Shaping an antibody Fv against a rubredoxin-like domain

The starting design is an antibody Fv, a pair of heavy and light variable domains, directed at a rubredoxin-like domain-containing protein. It sits across a patch of strands and aspartate-rich loops, with both chains reaching the target. All structures and outcomes described here come from computation rather than measurement.

Target sequence: MSFPLDLDGFLRRECPHCEQEFKWHHGKTEEAPQDFVYPDVHWCPLCGQSAAIDQWWTPTQLDYQRAVVVGPLMDQVADELFSGISDSKNFKVTRASSRREVPDPLVEPDDMIIVEPPCHPWEPVKVDDDAKAPYFCLICGASFTV

Starting design: VH: QVQLQESGPGLVKPSETLSLTCTVSGFSVSKANWHWVRQAPGKGLEWLGVINQDKRTQYNTPFTSRLTISVDTSKNQFSLKLSSVTAADTAVYYCARAVFGAFAHWGQGTLVTVSS VL: EIVLTQSPDFQSVTPKEKVTITCRASQSVEKYLHWYQQKPDQSPKLLIKHISTLMSGIPSRFSGSGSGTDFTLTINSLEAEDAATYYCQQTLAHPWTFGQGTKLEIK

Modelled complex:
């Protein structure tokens, strides 16, 4: 299950603390040092607070994941349950024929600008044009201006 | 804070190239994405295209063969060239900068008339 | 290309009335729908971004709502200065597109 990237390979995120949106690059950039290892947390480029890597989903991404992953999983569980029942002699079990609709894939608009932290320039982020300095490095939380 | 100012000839002959420049103040032209939008007299707004920080461009479909957007970092400007113009290209031309895709910053607009 | 269709094209309105302008997209634009006001001989002015986020300095009588394909700009208690042309815009996908505009006049 993957979410769309913009044309530059950036993934939309939402800070769990300030609720502002930004984007981070999906995967290491080619400029990353060979020995670079991602930390267990990231820092919000806008407010500087940190959270674990899995805390940055947007509400839209969570709703899409629920519709695409949870719905089919529940249908599969129901199918397996009913198949065990329907194989008995003299029993006929009709599964509900309705399935959840699969939503259209999300699209990632090209609507933000790149800023590079001087401490980790290989891990740029995208922020709103009107976002005000100082920014914070995604990787280490150090403040910077551009 | 960010200010945009269009400049260029107000009259262009048919079949020639329309050329406009947007001068950016209060912000580095190399650090944002820059747009051109036009409006024919009495008509609505039409997005022409964008040049990104990395100099890649996207143009609206009717203009892909005629439109060039470029950046001059030394003058803190970006420019529009539209070749082979006709009377249909008569419009007010705006330069703009987006905030989450929404145009919060516009130049004042410059009327370009295509006429013999 | 995503087409935005506004309704109505034109509306003559009495001051203090509630005005509703609609914008319908030919496909979902998610939340990436914005509203502009343009007065004669002026540049467009961004009123609302992302469906409902009112820009700084815009009077609270303006509001936006909707989702997916159907969107509404509302002016609660119209004032004379609100006579203008209003445009919706989508920025989900290139080419970015605008609605055809809705002109409001004061009776």
């Amino acid at each position: 299950m993957s979410f769309p990237l913009d044309l530059d390979g950036f993934l939309r995120r939402e800070c769990p603390h300030c609720e502002q949106e930004f984007k981070w690059h999906h995967g290491k950039t080619e400029e990353a040092p060979q020995d670079f290892v991602y930390p267990d947390v990231h820092w919000c480029p806008l407010c500087g607070q940190s959270a674990a890597i899995d805390q940055w989903w947007t509400p839209t991404q969570l709703d899409y994941q629920r519709a695409v992953v949870v719905g089919p999983l529940m249908d599969q569980v129901a199918d397996e349950l009913f198949s065990g029942i329907s194989d008995s002699k003299n029993f006929k079990v009709t599964r509900a024929s309705s399935r959840r609709e699969v939503p259209d894939p999300l699209v990632e608009p090209d609507d933000m600008i790149i800023v590079e932290p001087p401490c980790h320039p290989w891990e740029p982020v995208k922020v709103d044009d009107d976002a005000k300095a100082p920014y914070f490095c995604l990787i280490c939380g150090a403040s910077f201006t551009v | 804070q960010v200010q945009l100012q269009e400049s260029g000839p107000g009259l262009v002959k048919p079949s020639e190239t329309l050329s406009l420049t947007c001068t950016v103040s209060g912000f580095s032209v190399s650090k944002a994405n820059w747009h051109w939008v036009r409006q024919a007299p009495g008509k609505g707004l039409e997005w022409l295209g964008v040049i990104n920080q990395d100099k890649r461009t996207q143009y609206n479909t009717p203009f892909t063969s005629r439109l060039t957007i470029s950046v001059d970092t030394s003058k803190n400007q970006f420019s529009l060239k539209l070749s082979s113009v006709t009377a249909a290209d008569t419009a007010v031309y705006y330069c703009a900068r987006a905030v989450f895709g929404a145009f919060a910053h516009w130049g004042q607009g410059t009327l370009v008339t295509v006429s013999s | 290309e995503i087409v935005l269709t506004q309704s109505p094209d034109f509306q003559s309105v009495t001051p203090k009335e509630k005005v509703t302008i609609t914008c319908r997209a030919s496909q979902s634009v998610e939340k990436y729908l914005h509203w502009y006001q343009q007065k004669p001989d002026q540049s467009p002015k961004l009123l609302i971004k992302h469906i409902s986020t009112l820009m700084s300095g815009i009077p609270s009588r303006f509001s936006g709502s909707g989702s997916g394909t159907d969107f509404t700009l509302t002016i609660n208690s119209l004032e004379a200065e609100d006579a203008a042309t209003y445009y919706c815009q989508q920025t989900l996908a290139h080419p970015w597109t605008f609605g055809q505009g809705t002109k409001l006049e004061i009776k």

Residues are numbered sequentially along each chain, not by an antibody numbering scheme. In heavy CDR2, Gln53 lies against the target's strand residues Ile113 and Ile114, while Asp54 and Arg56 sit near target Asp8. Heavy CDR3 meets an acidic target loop made of Asp128, Asp129 and Asp130. The light chain covers target Val107, Pro109 and Asp110 and also reaches Arg12 and Glu21. Each step alters the running best, initially this design, and is judged against it.

Step 1 makes the swap R56E in heavy CDR2, and the variant ranks lower. Heavy Arg56 forms a salt bridge with target Asp8. The variant cannot be placed reliably on the target, so its contacts are unknown, but reversing the charge probably turns attraction to Asp8 into repulsion. Arginine stays.

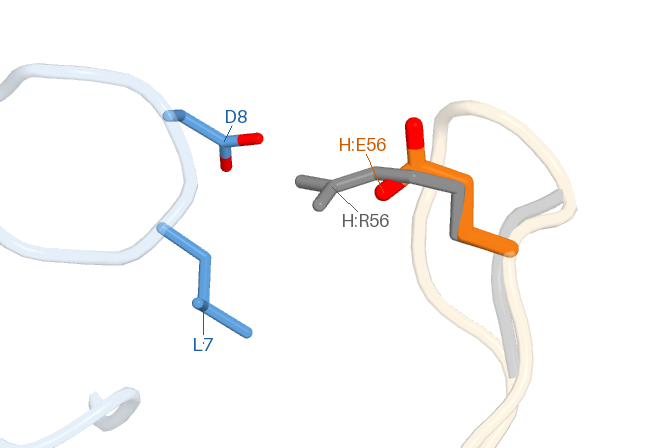
Heavy R56E, laid onto the earlier pose near target Leu7 and Asp8, with the old side chain in gray, the new one in orange and target residues in blue. In every panel, a dashed line is a polar contact in that particular model; the discussion ignores those that don't recur across predictions.

Step 2 tries L92F in light CDR3, with a negative predicted effect. Light Leu92 rests against target Val107, whereas the phenylalanine variant has no dependable pose. Both side chains are hydrophobic, which suggests that the larger, rigid ring fits this spot less well. Leucine is kept.

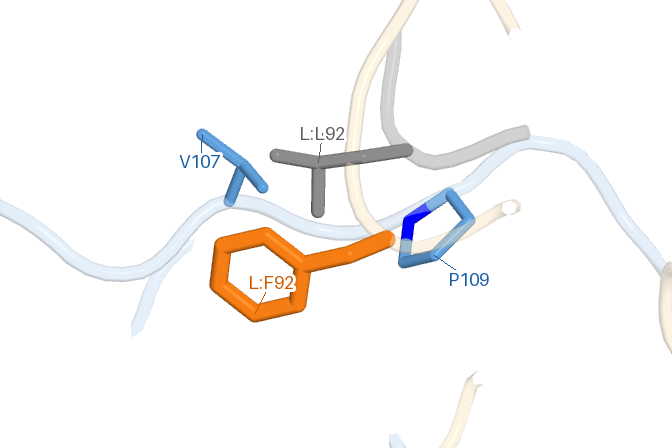
Light L92F beside target Val107 and Pro109.

In step 3, K31N in light CDR1 ranks lower than the running best. Light Lys31 pairs with target Glu21 in a salt bridge. How the variant sits is uncertain, but asparagine is shorter and uncharged, and so presumably gives up that attraction. The swap is dropped.

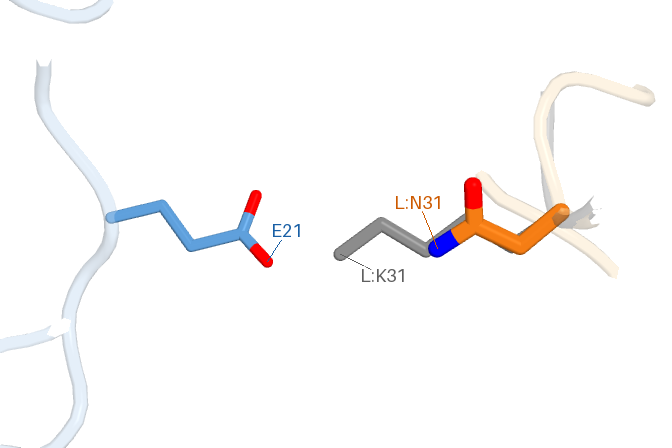
Light K31N, overlaid on the earlier pose, with target Glu21.

Step 4 introduces N33I in heavy CDR1, and the predicted effect is negative. Heavy Asn33 hydrogen-bonds to the backbone of target Met112. No trustworthy pose emerges for the variant, although an isoleucine side chain cannot make that bond, which may account for the decline. Asparagine remains.

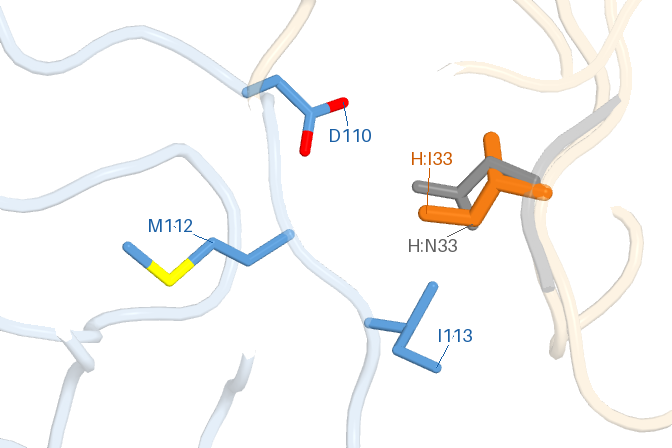
Heavy N33I, overlaid on the earlier pose, with target Asp110, Met112 and Ile113.

Step 5 combines heavy F27Y/R97L with light Y32M, and the combination ranks lower. Heavy Phe27, in CDR1, has no consistent contact with the target. Heavy Arg97, in CDR3, lies against target Asp129, forms a salt bridge with it and hydrogen-bonds to its backbone. Light Tyr32, in CDR1, hydrogen-bonds to target Arg12 and rests against Arg12 and Pro109. The variant's placement is unresolved. Losing either the charge or the aromatic ring could be costly, but the swaps cannot be judged separately, and none is kept.

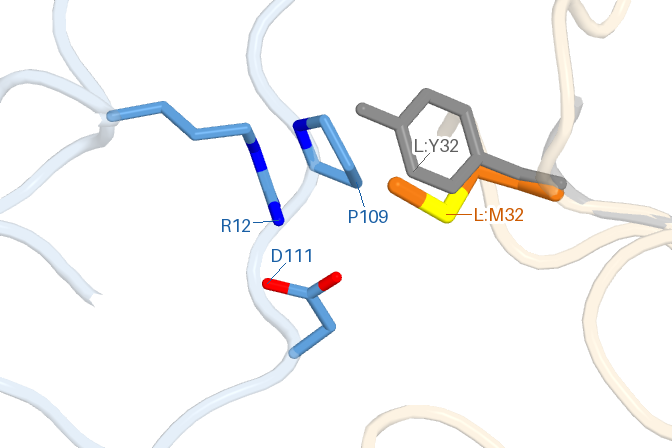
Light Y32M, overlaid on the earlier pose, with target Arg12, Pro109 and Asp111.

For step 6, heavy K31V/Q53I/R56Y, the predicted effect is negative. Heavy Lys31, in CDR1, only grazes target Ile113 and Val146. Heavy Gln53 both packs against the target strand and hydrogen-bonds to the backbone of Ile114, and heavy Arg56 has its salt bridge to Asp8. The variant yields no reliable pose. Its new side chains can supply neither that hydrogen bond nor the salt bridge, a plausible cost that cannot be assigned to one swap. The starting design is still the running best.

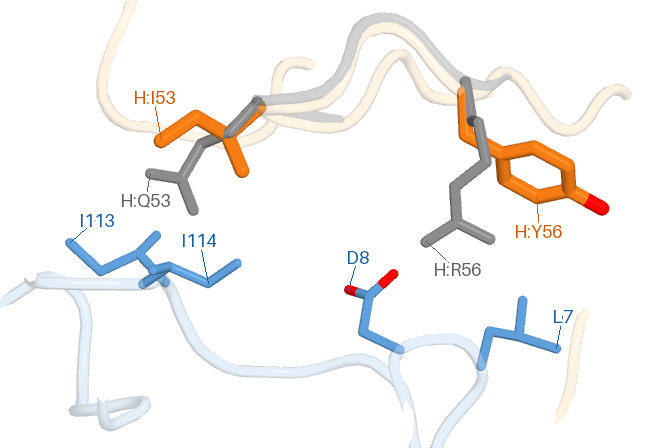
Heavy Q53I/R56Y, overlaid on the earlier pose, with target Leu7, Asp8, Ile113 and Ile114.

Step 7 makes the swap D54L in heavy CDR2, and the variant ranks far higher. Heavy Asp54 holds a negative charge close to target Asp8, whereas Leu54 packs against both Asp8 and Ile114. The likely benefit is relief of repulsion between like charges, perhaps helped by the added packing.

Contacts also shift elsewhere. Heavy Asn52 gains a hydrogen bond to target Asp8, heavy Arg56 gains one to the backbone of target Leu7, and heavy Phe100 meets target Asp111. Hydrogen bonds are lost between heavy Arg97 and the target Asp129 backbone, between the heavy Phe100 backbone and target Asp128, and between light Tyr32 and target Arg12. The D54L variant becomes the running best.

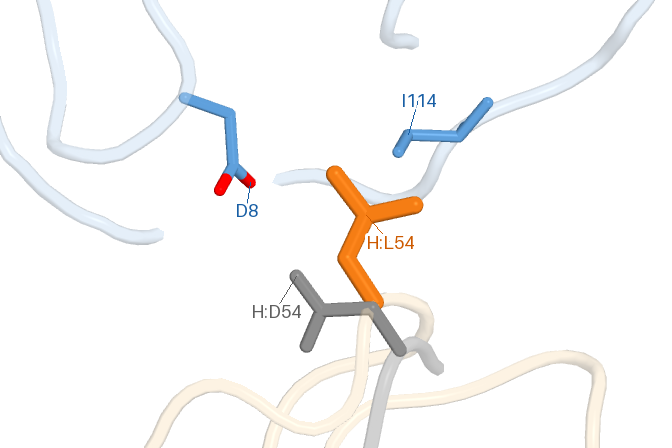
Heavy D54L beside target Asp8 and Ile114.

Step 8 tries Q53V in heavy CDR2, with a strongly negative predicted effect. Glutamine here lies along target Ile113 and Ile114 and bonds to the Ile114 backbone, while the valine variant cannot be positioned with confidence. Valine might seem a natural partner for isoleucines, but it is shorter and has no amide. The position appears to need glutamine's reach, its hydrogen bond or both, and Gln53 stays.

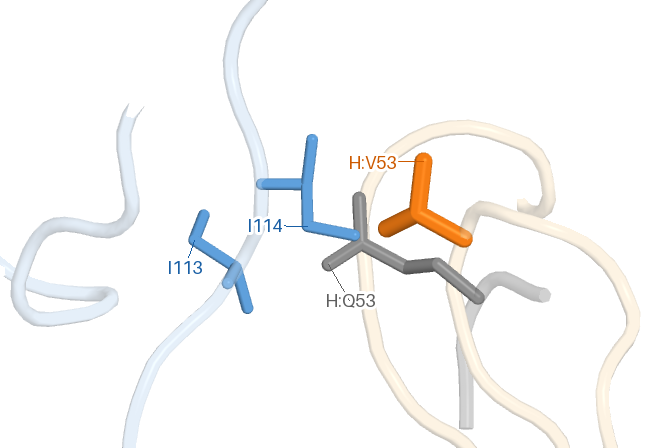
Heavy Q53V beside target Ile113 and Ile114.

In step 9, heavy Q53I together with light T91D/W96K ranks far lower. In light CDR3, Thr91 and Trp96 make only glancing contact with target Pro109 and Asp110, respectively. The new contacts are unknown because the pose is uncertain. Given step 8, losing the hold of heavy Gln53 on the strand is a reasonable suspect, though the new light-chain charges may also contribute. All three swaps are discarded.

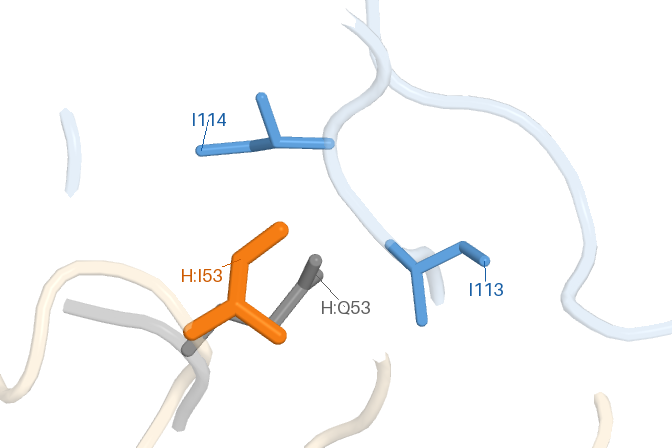
Heavy Q53I beside target Ile113 and Ile114.

Step 10 introduces N52S in heavy CDR2, and the predicted effect is positive. Serine hydrogen-bonds to target Asp8, as asparagine does, so the local contact does not explain the gain. Elsewhere, light Tyr32 now packs against and hydrogen-bonds to target Asp111, and heavy Phe100 moves from Asp111 to target Asp130. Heavy Val99 loses its contact with Asp130, and heavy Arg56 loses its salt bridge to Asp8, which is therefore dispensable in this setting. The smaller serine may let the Fv settle differently. N52S joins D54L in the running best.

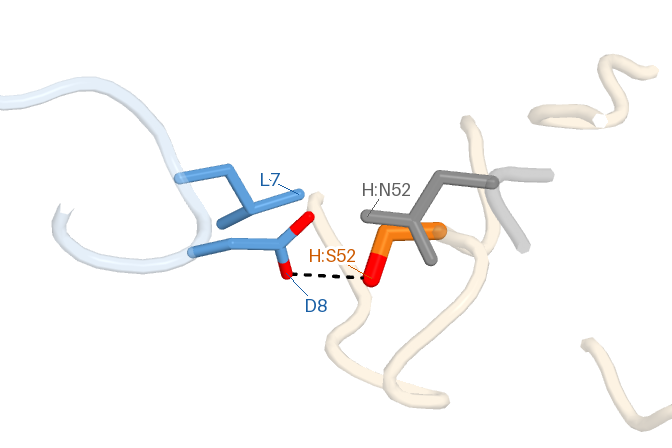
Heavy N52S beside target Leu7 and Asp8.

Step 11 combines heavy K31M/L54H with light W96H, and the result ranks lower. Heavy Met31 only brushes the target, like the lysine before it, and light His96 loses tryptophan's faint contact with target Asp110. Heavy His54 keeps the packing against target Asp8 and Ile114, adds Phe10, and bonds to Asp8 through its own backbone. Heavy Ser52 gains contact with target Leu7 and light Leu92 with target Pro109, while heavy Arg56 loses its hydrogen bond to the Leu7 backbone. These mixed changes offer no clear explanation, and they show that added contacts need not improve a design. The running best is unchanged.

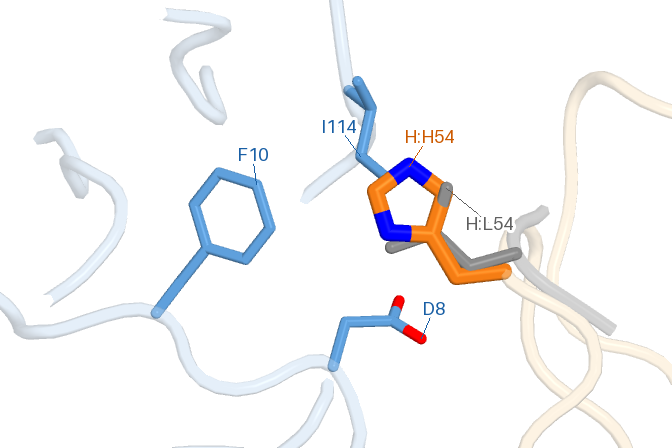
Heavy L54H beside target Asp8, Phe10 and Ile114.

Step 12 combines heavy V99K/F100N with light W96Y, and the result ranks higher. In heavy CDR3 of the running best, Val99 lies against target Asp129 and Phe100 against target Asp130. Lys99 keeps the Asp129 contact and adds a salt bridge to Asp130. Asn100 hydrogen-bonds to target Asp128 and Asp129, and also engages Asp129 through packing and a bond from its own backbone. Light Tyr96, like tryptophan, only skims target Asp110.

Beyond the swapped positions, light framework residue Lys49 gains a salt bridge to target Asp130, while heavy Arg97 loses its bridge to Asp129. Heavy Ser52 and light Leu92 pick up packing against target Leu7 and Pro109, respectively. A positive charge and an amide probably suit the acidic loop better than hydrophobic side chains do, although no swap is tested alone. All three are carried forward.

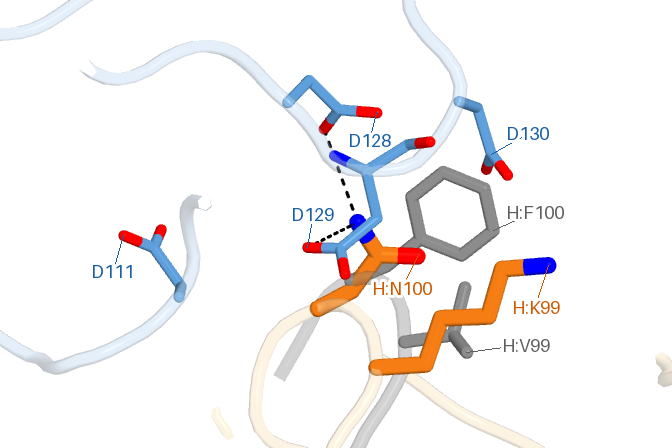
Heavy V99K/F100N with target Asp111, Asp128, Asp129 and Asp130.

In step 13, L54R in heavy CDR2 ranks about level with the running best. Arginine preserves leucine's packing against target Asp8 and Ile114, and adds a hydrogen bond to target His25 and another from its backbone to Asp8. Its long hydrocarbon stem may stand in for leucine, with the new bonds offset by the cost of ordering a flexible side chain and removing its surrounding water. Leu54 is retained.

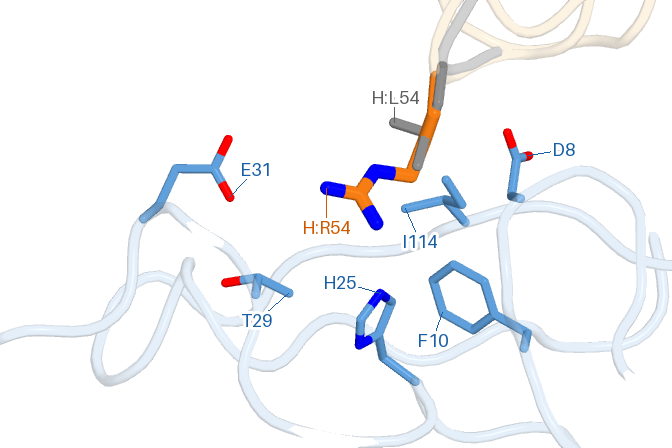
Heavy L54R with target Asp8, Phe10, His25, Thr29, Glu31 and Ile114.

Step 14 tries Y32F in light CDR1, and the predicted effect is roughly neutral. Phenylalanine packs against target Pro109 and Asp111 as tyrosine does, but lacks the hydroxyl that bonds to Asp111. That hydrogen bond therefore seems to add little. Tyr32 stays.

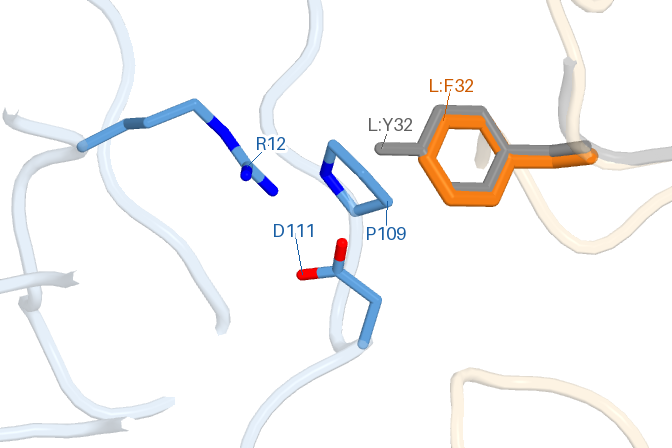
Light Y32F beside target Arg12, Pro109 and Asp111.

The best design overall is the one from step 12, carrying heavy N52S/D54L/V99K/F100N and light W96Y. It ranks far higher than the start, and its interface is predicted with confidence.

Final design: VH: QVQLQESGPGLVKPSETLSLTCTVSGFSVSKANWHWVRQAPGKGLEWLGVISQLKRTQYNTPFTSRLTISVDTSKNQFSLKLSSVTAADTAVYYCARAKNGAFAHWGQGTLVTVSS VL: EIVLTQSPDFQSVTPKEKVTITCRASQSVEKYLHWYQQKPDQSPKLLIKHISTLMSGIPSRFSGSGSGTDFTLTINSLEAEDAATYYCQQTLAHPYTFGQGTKLEIK

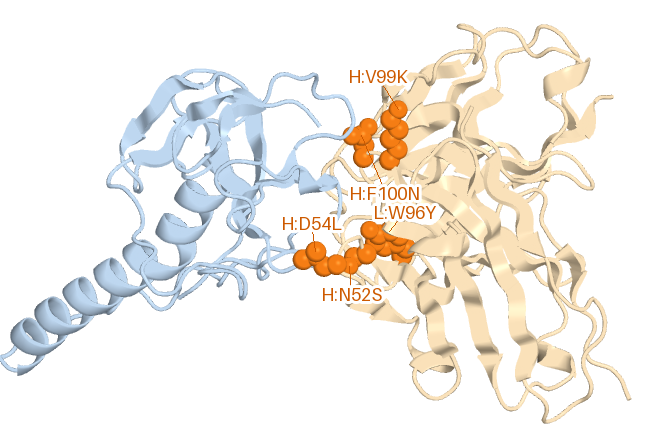
The whole final complex, with the target in pale blue, the binder in pale orange and side chains that differ from the start as orange spheres.

Against this target, the predictions favor a heavy CDR2 fitted closely to target Leu7, Asp8, Ile113 and Ile114. That means a small hydrogen-bonding serine at heavy position 52, glutamine at 53 to reach the strand backbone, and leucine or arginine at 54 to pack without a negative charge. Heavy Arg56 completes this patch at Leu7. Opposite the target's Asp128 to Asp130 loop, they favor positive and polar side chains, with heavy Lys99 and Asn100, supported only as a set with light Tyr96, joined by light Lys49. Elsewhere on the light chain, the favored design has an aromatic ring at 32, with or without a hydroxyl, leucine at 92 against target Val107 and Pro109, and His94 bonding to target Asp110.

The predictions disfavor acidic residues at heavy 54 or 56, near target Asp8, and branched hydrophobic replacements for heavy Asn33 or Gln53, whose amides can bond to the target backbone. In the starting design they also disfavor a bulky ring at light 92 and asparagine in place of light Lys31.